# Editing a minibinder against a Burkholderia DUF3806 protein

The target is a DUF3806 domain-containing protein from an unclassified Burkholderia, possibly a single domain of it.

Target sequence: MRKTLETITPLTDADLAVFDRMRRWLLEPLDDGHEFLYDSIRGKLLIVQAVLMAKRFGPHNVLELQALGVAFGDALAQKLDLAWMISDSAHFGREPVLNLPGTSLAIGAFTAIQKRVVQGEPVDVPALFDAFCQSTERLIRPRRSLWGRVFGRRLA

Starting minibinder, 64 residues: MKITKEELAILLYILVMQGKMTKEEAKKIFKKHADGEETVDAEDINKDSSSKVKELISDIIKLF

This is the structural model for those sequences.
């Protein structure tokens, strides 16, 4: 039962190395002087859009699609102050997720691009990003009565 | 049409990834057109590009 037996732990050194290799792969077509492109949310999303436009992907492109998930998730992490963590459950296995520190919140950014490509869905990267932001914001901001919002921990 | 240097970097990224331009060619184009400017005229990029690449540039700019 995934919902009852999930653990959230930091990325191992091996996980970090894989993520760094994926990021380097995304930037490999450009000269070293274009690393600035990855500094901003918009730049990360433009890279994801560019790769999806430049190449056709199918279910067999696992590593490439996961690399796009890393860039997409990096943009979400930057926007929403989330951190990459490992979600591990006996039923669904081990996968990277975005986590709000101090909570059990887990956002499936790593596979977001892959799932849609595998299902044959067109990927509108800006729209997908906005949808993830809106959904995540609703989970981060606990449902509050009109009278209960004064003590929101997120506002401190 | 004006594009940002971020958009120029992405344009060149796509062209290199598709094998339509080399990394060295892209580096020269970026240095020539993005030096000191926040925006770049897409027509200037077209002047430095081969005829095969010009049509692709037009299609890519539509992403922006």
């Amino acid at each position: 039962m995934r919902k009852t037996l999930e653990t959230i732990t930091p990325l191992t050194d091996a996980d970090l190395a894989v993520f760094d290799r994926m990021r380097r792969w995304l930037l490999e077509p450009l000269d070293d002087g274009h690393e600035f492109l990855y500094d901003s949310i918009r730049g990360k999303l433009l890279i994801v859009q560019a790769v999806l436009m430049a190449k056709r992907f199918g279910p067999h492109n696992v590593l490439e699609l996961q690399a796009l998930g890393v860039a997409f998730g990096d943009a979400l992490a930057q926007k929403l102050d989330l951190a990459w963590m490992i979600s591990d459950s006996a039923h669904f296995g081990r996968e990277p997720v975005l986590n709000l520190p101090g909570t059990s919140l887990a956002i499936g950014a790593f596979t977001a691009i892959q799932k849609r490509v595998v299902q044959g869905e067109p990927v509108d990267v800006p729209a997908l990003f906005d949808a993830f932001c809106q959904s995540t914001e609703r989970l981060i901001r606990p449902r509050r009565s009109l009278w209960g919002r004064v003590f929101g921990r997120r506002l401190a | 049409m004006k594009i940002t240097k971020e958009e120029l970097a992405i344009l060149l990224y796509i062209l290199v990834m598709q094998g339509k331009m080399t990394k060295e060619e892209a580096k020269k184009i970026f240095k020539k057109h993005a030096d000191g400017e926040e925006t770049v005229d897409a027509e200037d990029i077209n002047k430095d590009s081969s005829s095969k690449v010009k049509e692709l540039i037009s299609d890519i700019i539509k992403l922006f």

## The site

The site is largely helical, with a nonpolar patch that includes target Pro29, Leu37, Leu46, Ile47, Ala50 and Val51. The binder's first helix covers it with Ile10, Tyr13, Ile14, Val16 and Met17, while its Glu7 pairs with target Arg42. From the second helix, Lys23 reaches target Glu28, and Phe30 meets target His34 and Phe36. In the third, Leu63 rests against target Met53.

All structures and binding effects here are calculated, and only experiments could confirm them. Each round edits the parent, the best binder so far, and is compared with it.

## Round 1: Glu7Asp + Val16Phe + Gln18Leu + Ile60Val

Predicted affinity decreases sharply. In the parent, Glu7 forms a salt bridge with target Arg42, and Val16 touches target Pro29. A shorter acid might fall short and a phenyl ring might crowd the proline, but the variant cannot be placed reliably enough to tell.

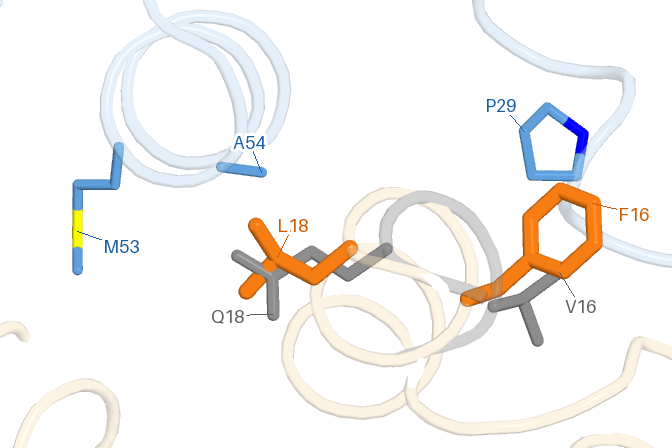
Gln18Leu and Val16Phe near target Pro29, Met53 and Ala54, with old side chains gray, new ones orange and target residues blue. Throughout, dashed lines are the polar contacts of just the one model drawn; the discussion ignores those that don't recur across predictions.

## Round 2: Val16Leu + Ile60Trp

This pair is predicted to be damaging. Both edits add bulk, one beside target Pro29 and the other where Ile60 grazes target Met53. Crowding is plausible, although the new binding geometry is uncertain.

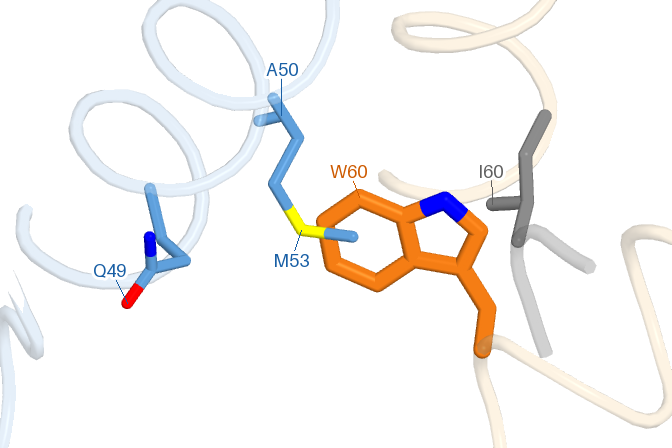
Ile60Trp beside target Gln49, Ala50 and Met53.

## Round 3: Lys23Phe + Phe30Tyr

Computed binding goes down steeply. The parent's Lys23 engages target Glu28 through a salt bridge and a hydrogen bond to its backbone, and a phenyl ring can supply neither. With no dependable structure for the variant, the hydroxyl added at binder position 30 remains a suspect too.

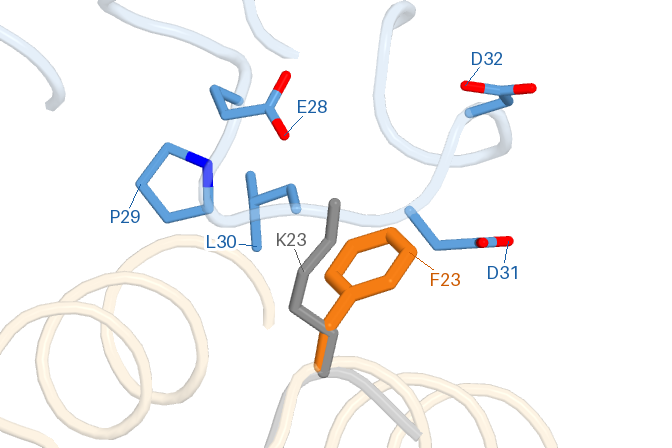
Lys23Phe, overlaid on the parent's pose, with target Glu28 through Asp32.

## Round 4: Ile10Leu + Leu12Tyr + Phe30Trp + Asp59Met

Predicted affinity decreases. Binder Ile10 sits among target Leu37, Leu46, Ile47 and Ala50, where even a change in branching could spoil the fit. The larger side chains at binder positions 12 and 30 may also matter, but the new contacts are unresolved.

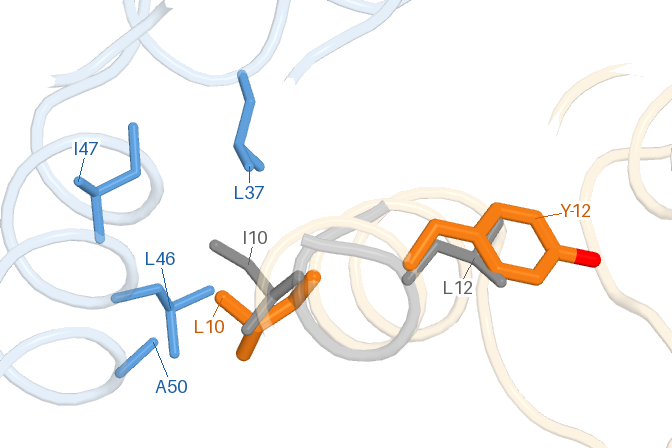
Ile10Leu and Leu12Tyr with target Leu37, Leu46, Ile47 and Ala50.

## Round 5: Thr4Trp + Tyr13Trp + Ile14Met + Lys23Ile

The set is predicted to be severely damaging. Binder Tyr13 lies among nonpolar side chains and hydrogen-bonds to the backbone of target Leu26. Tryptophan lacks its hydroxyl, and Lys23Ile removes the partner of target Glu28. Either loss could contribute, though no trustworthy arrangement emerges. The starting design remains the parent.

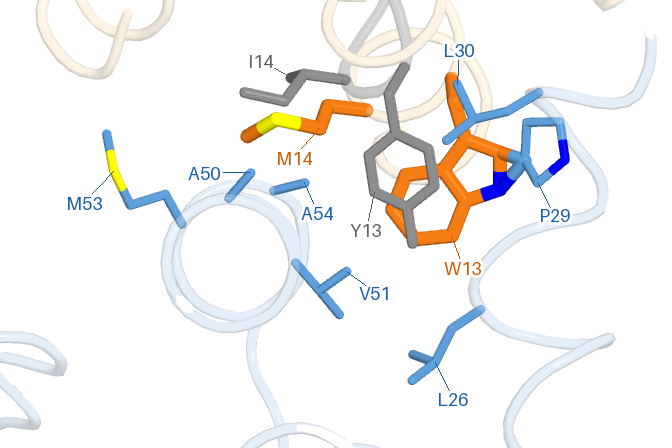
Tyr13Trp and Ile14Met among target Leu26, Pro29, Leu30, Ala50 and Val51.

## Round 6: Met17Leu + Lys27Ser

Computed binding goes up, and both edits are kept. Leu17 retains methionine's contacts with target Val51 and Ala54 while trading target Lys55 for Pro29. Ser27 hydrogen-bonds to target Asp31, where lysine had no stable partner. Either change may outweigh the loss of the salt bridge from binder Lys23 to target Glu28.

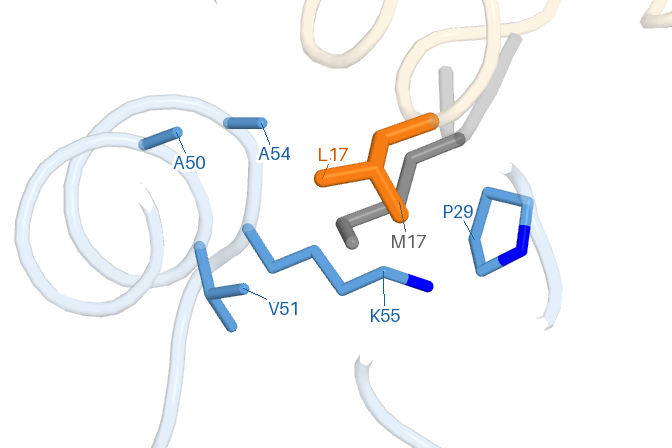
Met17Leu with target Pro29, Val51, Ala54 and Lys55.

## Round 7: Lys5Arg + Glu6Asp

These edits are predicted to be advantageous and carry forward. Both preserve charge, yet the contacts shift. Position 5 leaves target Phe36, and position 6 exchanges target Leu37, Ser40 and Arg42 for a hydrogen bond to His34. Binder Gln18 gains a hydrogen bond to the backbone of target Ala54, and binder Lys23 pairs with target Asp32, so the benefit may come from a broader resettling.

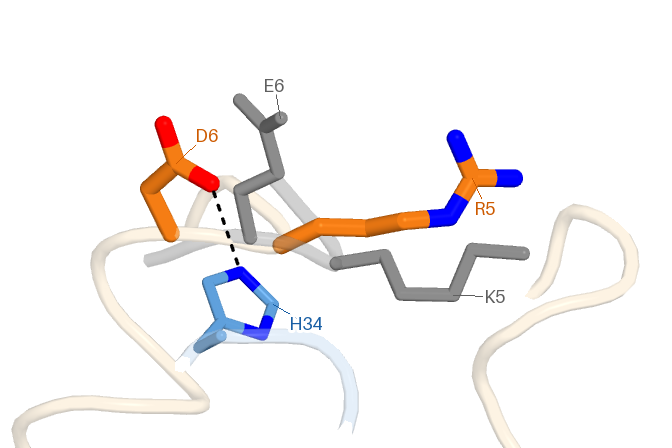
Glu6Asp and Lys5Arg near target His34, with the parent overlaid on the new pose.

## Round 8: Glu37Lys + Ile61Arg

Predicted affinity increases, making this the parent. Neither position holds a lasting target contact before or after, so direct contacts do not explain the gain. Elsewhere, binder Leu17 reaches target Phe57, and the backbone of binder Gln18 hydrogen-bonds to target Arg56.

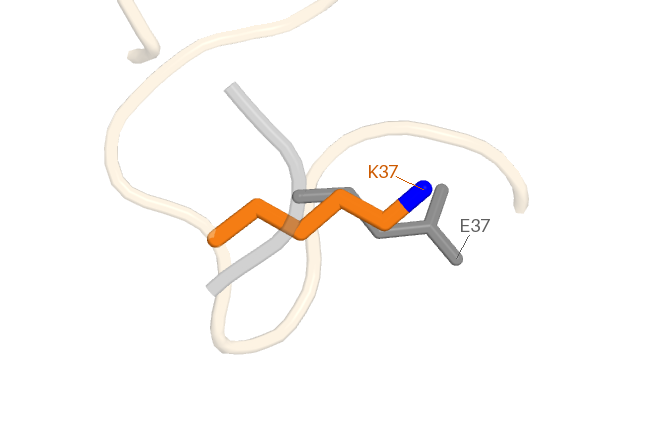
Glu37Lys, with the parent overlaid on the new pose and no target residue close enough to draw.

## Round 9: Asp6Thr + Asp59Phe

Computed binding goes down. Thr6 loses aspartate's hydrogen bond to target His34 and only brushes target Phe36 and Leu37. Phe59 adds contact with target Gln49 and Met53, apparently too little to compensate.

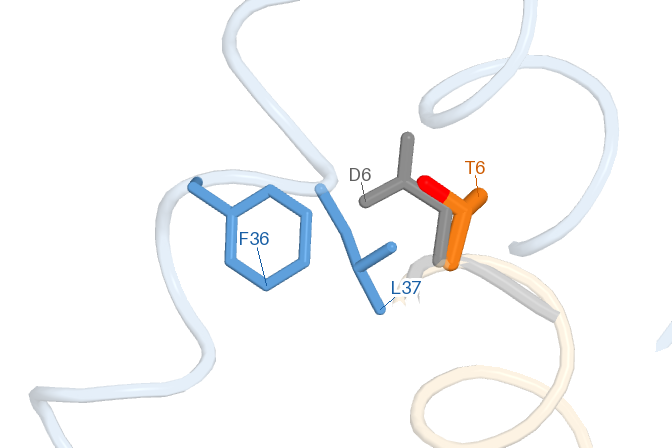
Asp6Thr near target Phe36 and Leu37, with the parent superimposed on the new pose.

## Round 10: Phe30Asn + Leu63Gly

The combination is predicted to be damaging. Asn30 keeps contact with target Asp31 but not His34, and Gly63 gives up leucine's packing against target Leu46, Gln49 and Met53. Less buried nonpolar surface is a likely cause, and glycine also tends to destabilize helices.

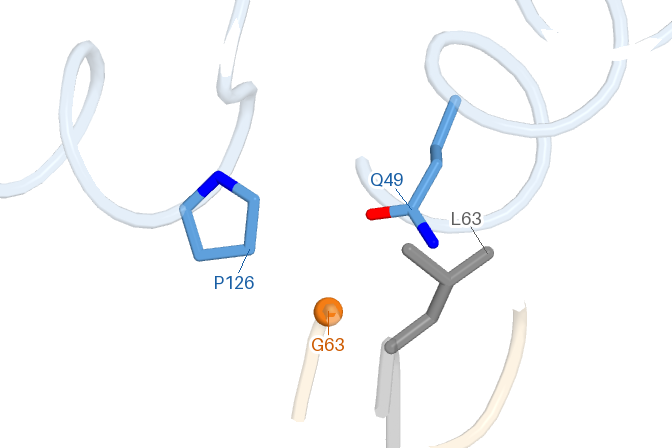
Leu63Gly near target Gln49 and Pro126, with the parent overlaid on the new pose.

## Round 11: Asp59Glu + Leu63Asp

A large decrease in predicted affinity follows. Glu59 makes fuller contact with target Met53, but Asp63 abandons leucine's contacts and, though touching target Pro126, brings a negative charge close to target Asp124. Repulsion probably compounds the lost packing.

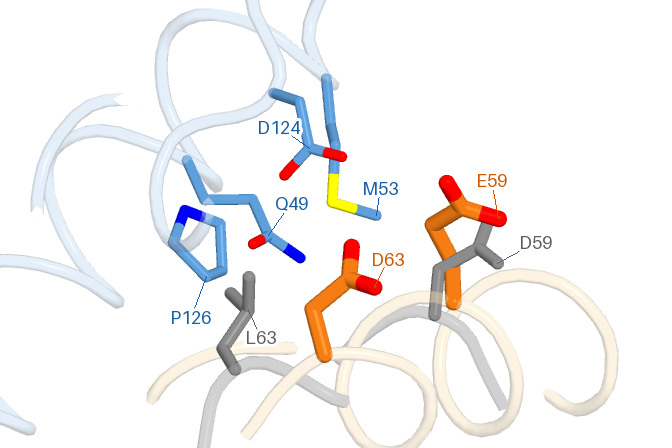
Leu63Asp and Asp59Glu with target Gln49, Met53, Asp124 and Pro126, the parent overlaid on the new pose.

## Round 12: Thr4Glu + Ala26Ser + Asp59Glu + Leu63Tyr

Computed binding goes up, and all four edits enter the parent. Tyr63 lays an uncharged ring against target Gln49, Asp124 and Pro126. The other edited residues make little or no contact, while binder Asp6 switches from target His34 to a salt bridge with target Arg42. Since round 11 also includes Asp59Glu, the contrast suggests a role for position 63 without isolating it.

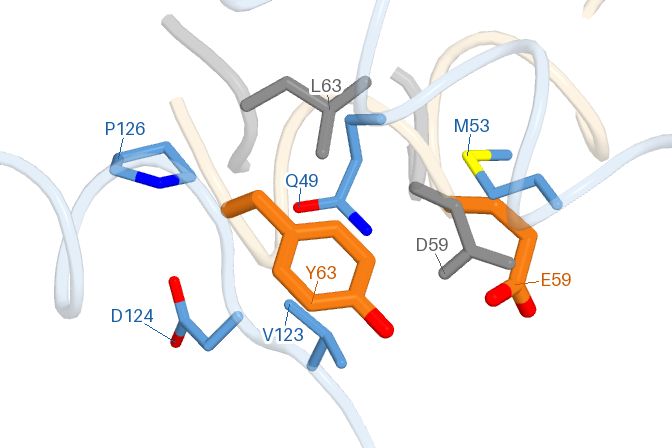
Leu63Tyr and Asp59Glu beside target Gln49, Met53, Asp124 and Pro126, the parent superimposed on the new pose.

## Round 13: Lys2Ile + Leu11Gly + Ile14Leu + Lys28Glu

This set is predicted to be advantageous and is retained. Of the four, only position 14 touches the target, with leucine extending from target Ala50 to Met53. Binder Glu7 regains target Arg42, and binder Ile60 settles against target Leu46 and Gln49. The other edits might help by adjusting how the helices sit.

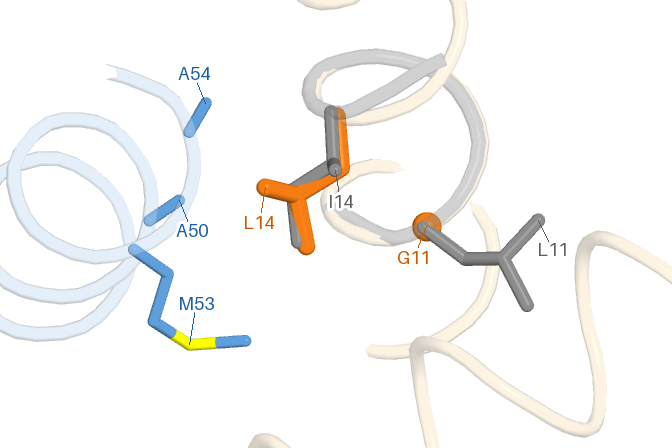
Ile14Leu and Leu11Gly with target Ala50, Met53 and Ala54.

## Round 14: Leu17Met + Tyr63Ala

Predicted affinity decreases greatly. Met17 loses target Ala54, and Ala63 keeps target Gln49 but cannot reach Asp124 or Pro126. Binder Ile60 also sheds contacts. This fits rounds 6 and 12, although the cost cannot be divided between the edits.

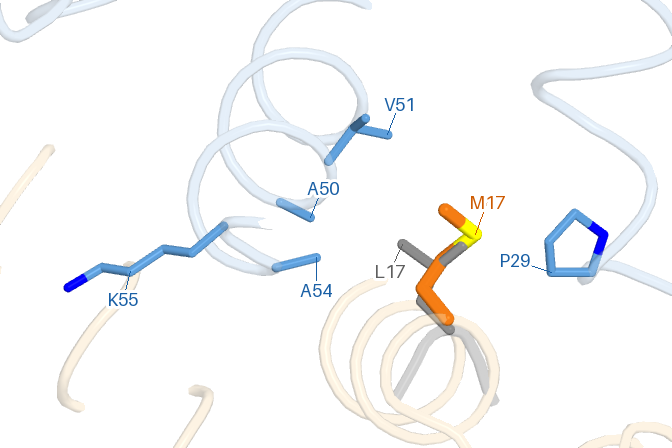
Leu17Met among target Pro29, Ala50, Val51 and Ala54.

## Round 15: Ser26Thr + Ile60Tyr

Computed binding goes down. Tyr60 keeps isoleucine's neighbors and adds a hydrogen bond to the backbone of target Leu46, while Thr26 stays peripheral. However, binder Asp6 loses target Arg42 and Leu46, so a local gain may come at a price elsewhere.

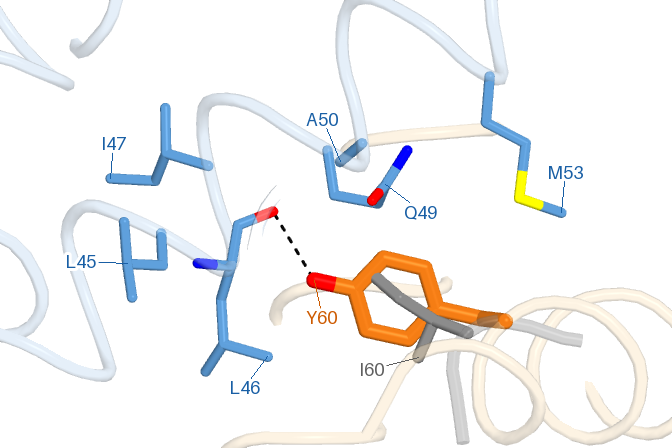
Ile60Tyr with target Leu46, Gln49, Ala50 and Met53.

## Round 16: Phe30Ala + Tyr63Phe

The pair is predicted to be tolerated, with essentially no change, and the parent stays. Phe63 preserves tyrosine's contacts and adds target Met53, while Ala30 keeps target His34 but loses Phe36. The hydroxyl at binder position 63 and the ring at 30 may both be dispensable, or the effects may cancel.

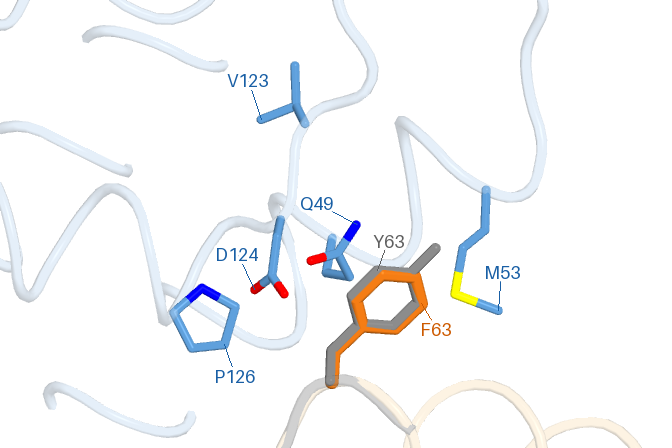
Tyr63Phe with target Gln49, Met53, Asp124 and Pro126.

## The resulting design

The best design comes from round 13 and combines its edits with those of rounds 6, 7, 8 and 12. Its predicted binding is far better than the starting design's, and its interface is modelled with confidence.

Final sequence: MIIERDELAIGLYLLVLQGKMTKEESSEIFKKHADGKETVDAEDINKDSSSKVKELISEIRKYF

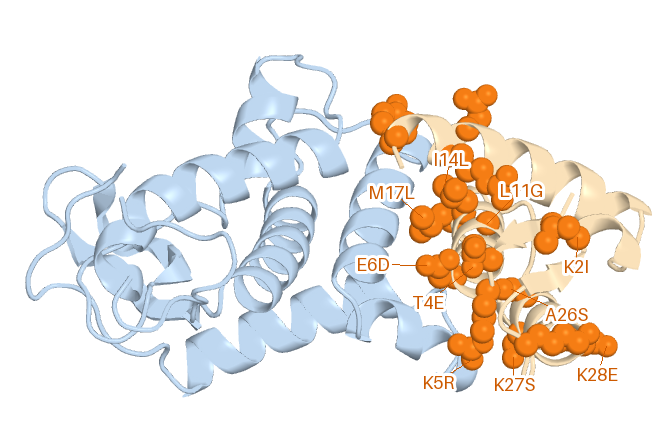
The final complex, with the target pale blue, the binder pale orange and side chains that differ from the start as orange spheres.

## What this target wants

The predictions favor a nonpolar face on the first helix: Ile10, Tyr13, Leu14, Val16 and Leu17, covering the target from Pro29 across to Leu46, Ala50 and Ala54. Medium aliphatic side chains appear to suit it, alongside a tyrosine that bonds to the backbone of target Leu26. On the third helix, they favor Ile60 and an uncharged aromatic ring at 63, which joins binder Phe64 against target Gln49 and Pro126.

Around this core, the favored design places acids at positions 6 and 7 beside target Arg42, Lys23 at the backbone of target Glu28, and Ser27 beside target Asp31.

The predictions argue against extra bulk at binder positions 16 and 60, a nonpolar residue at 23, and a tiny or acidic residue at 63. Because every round combines edits, each of these preferences remains an inference.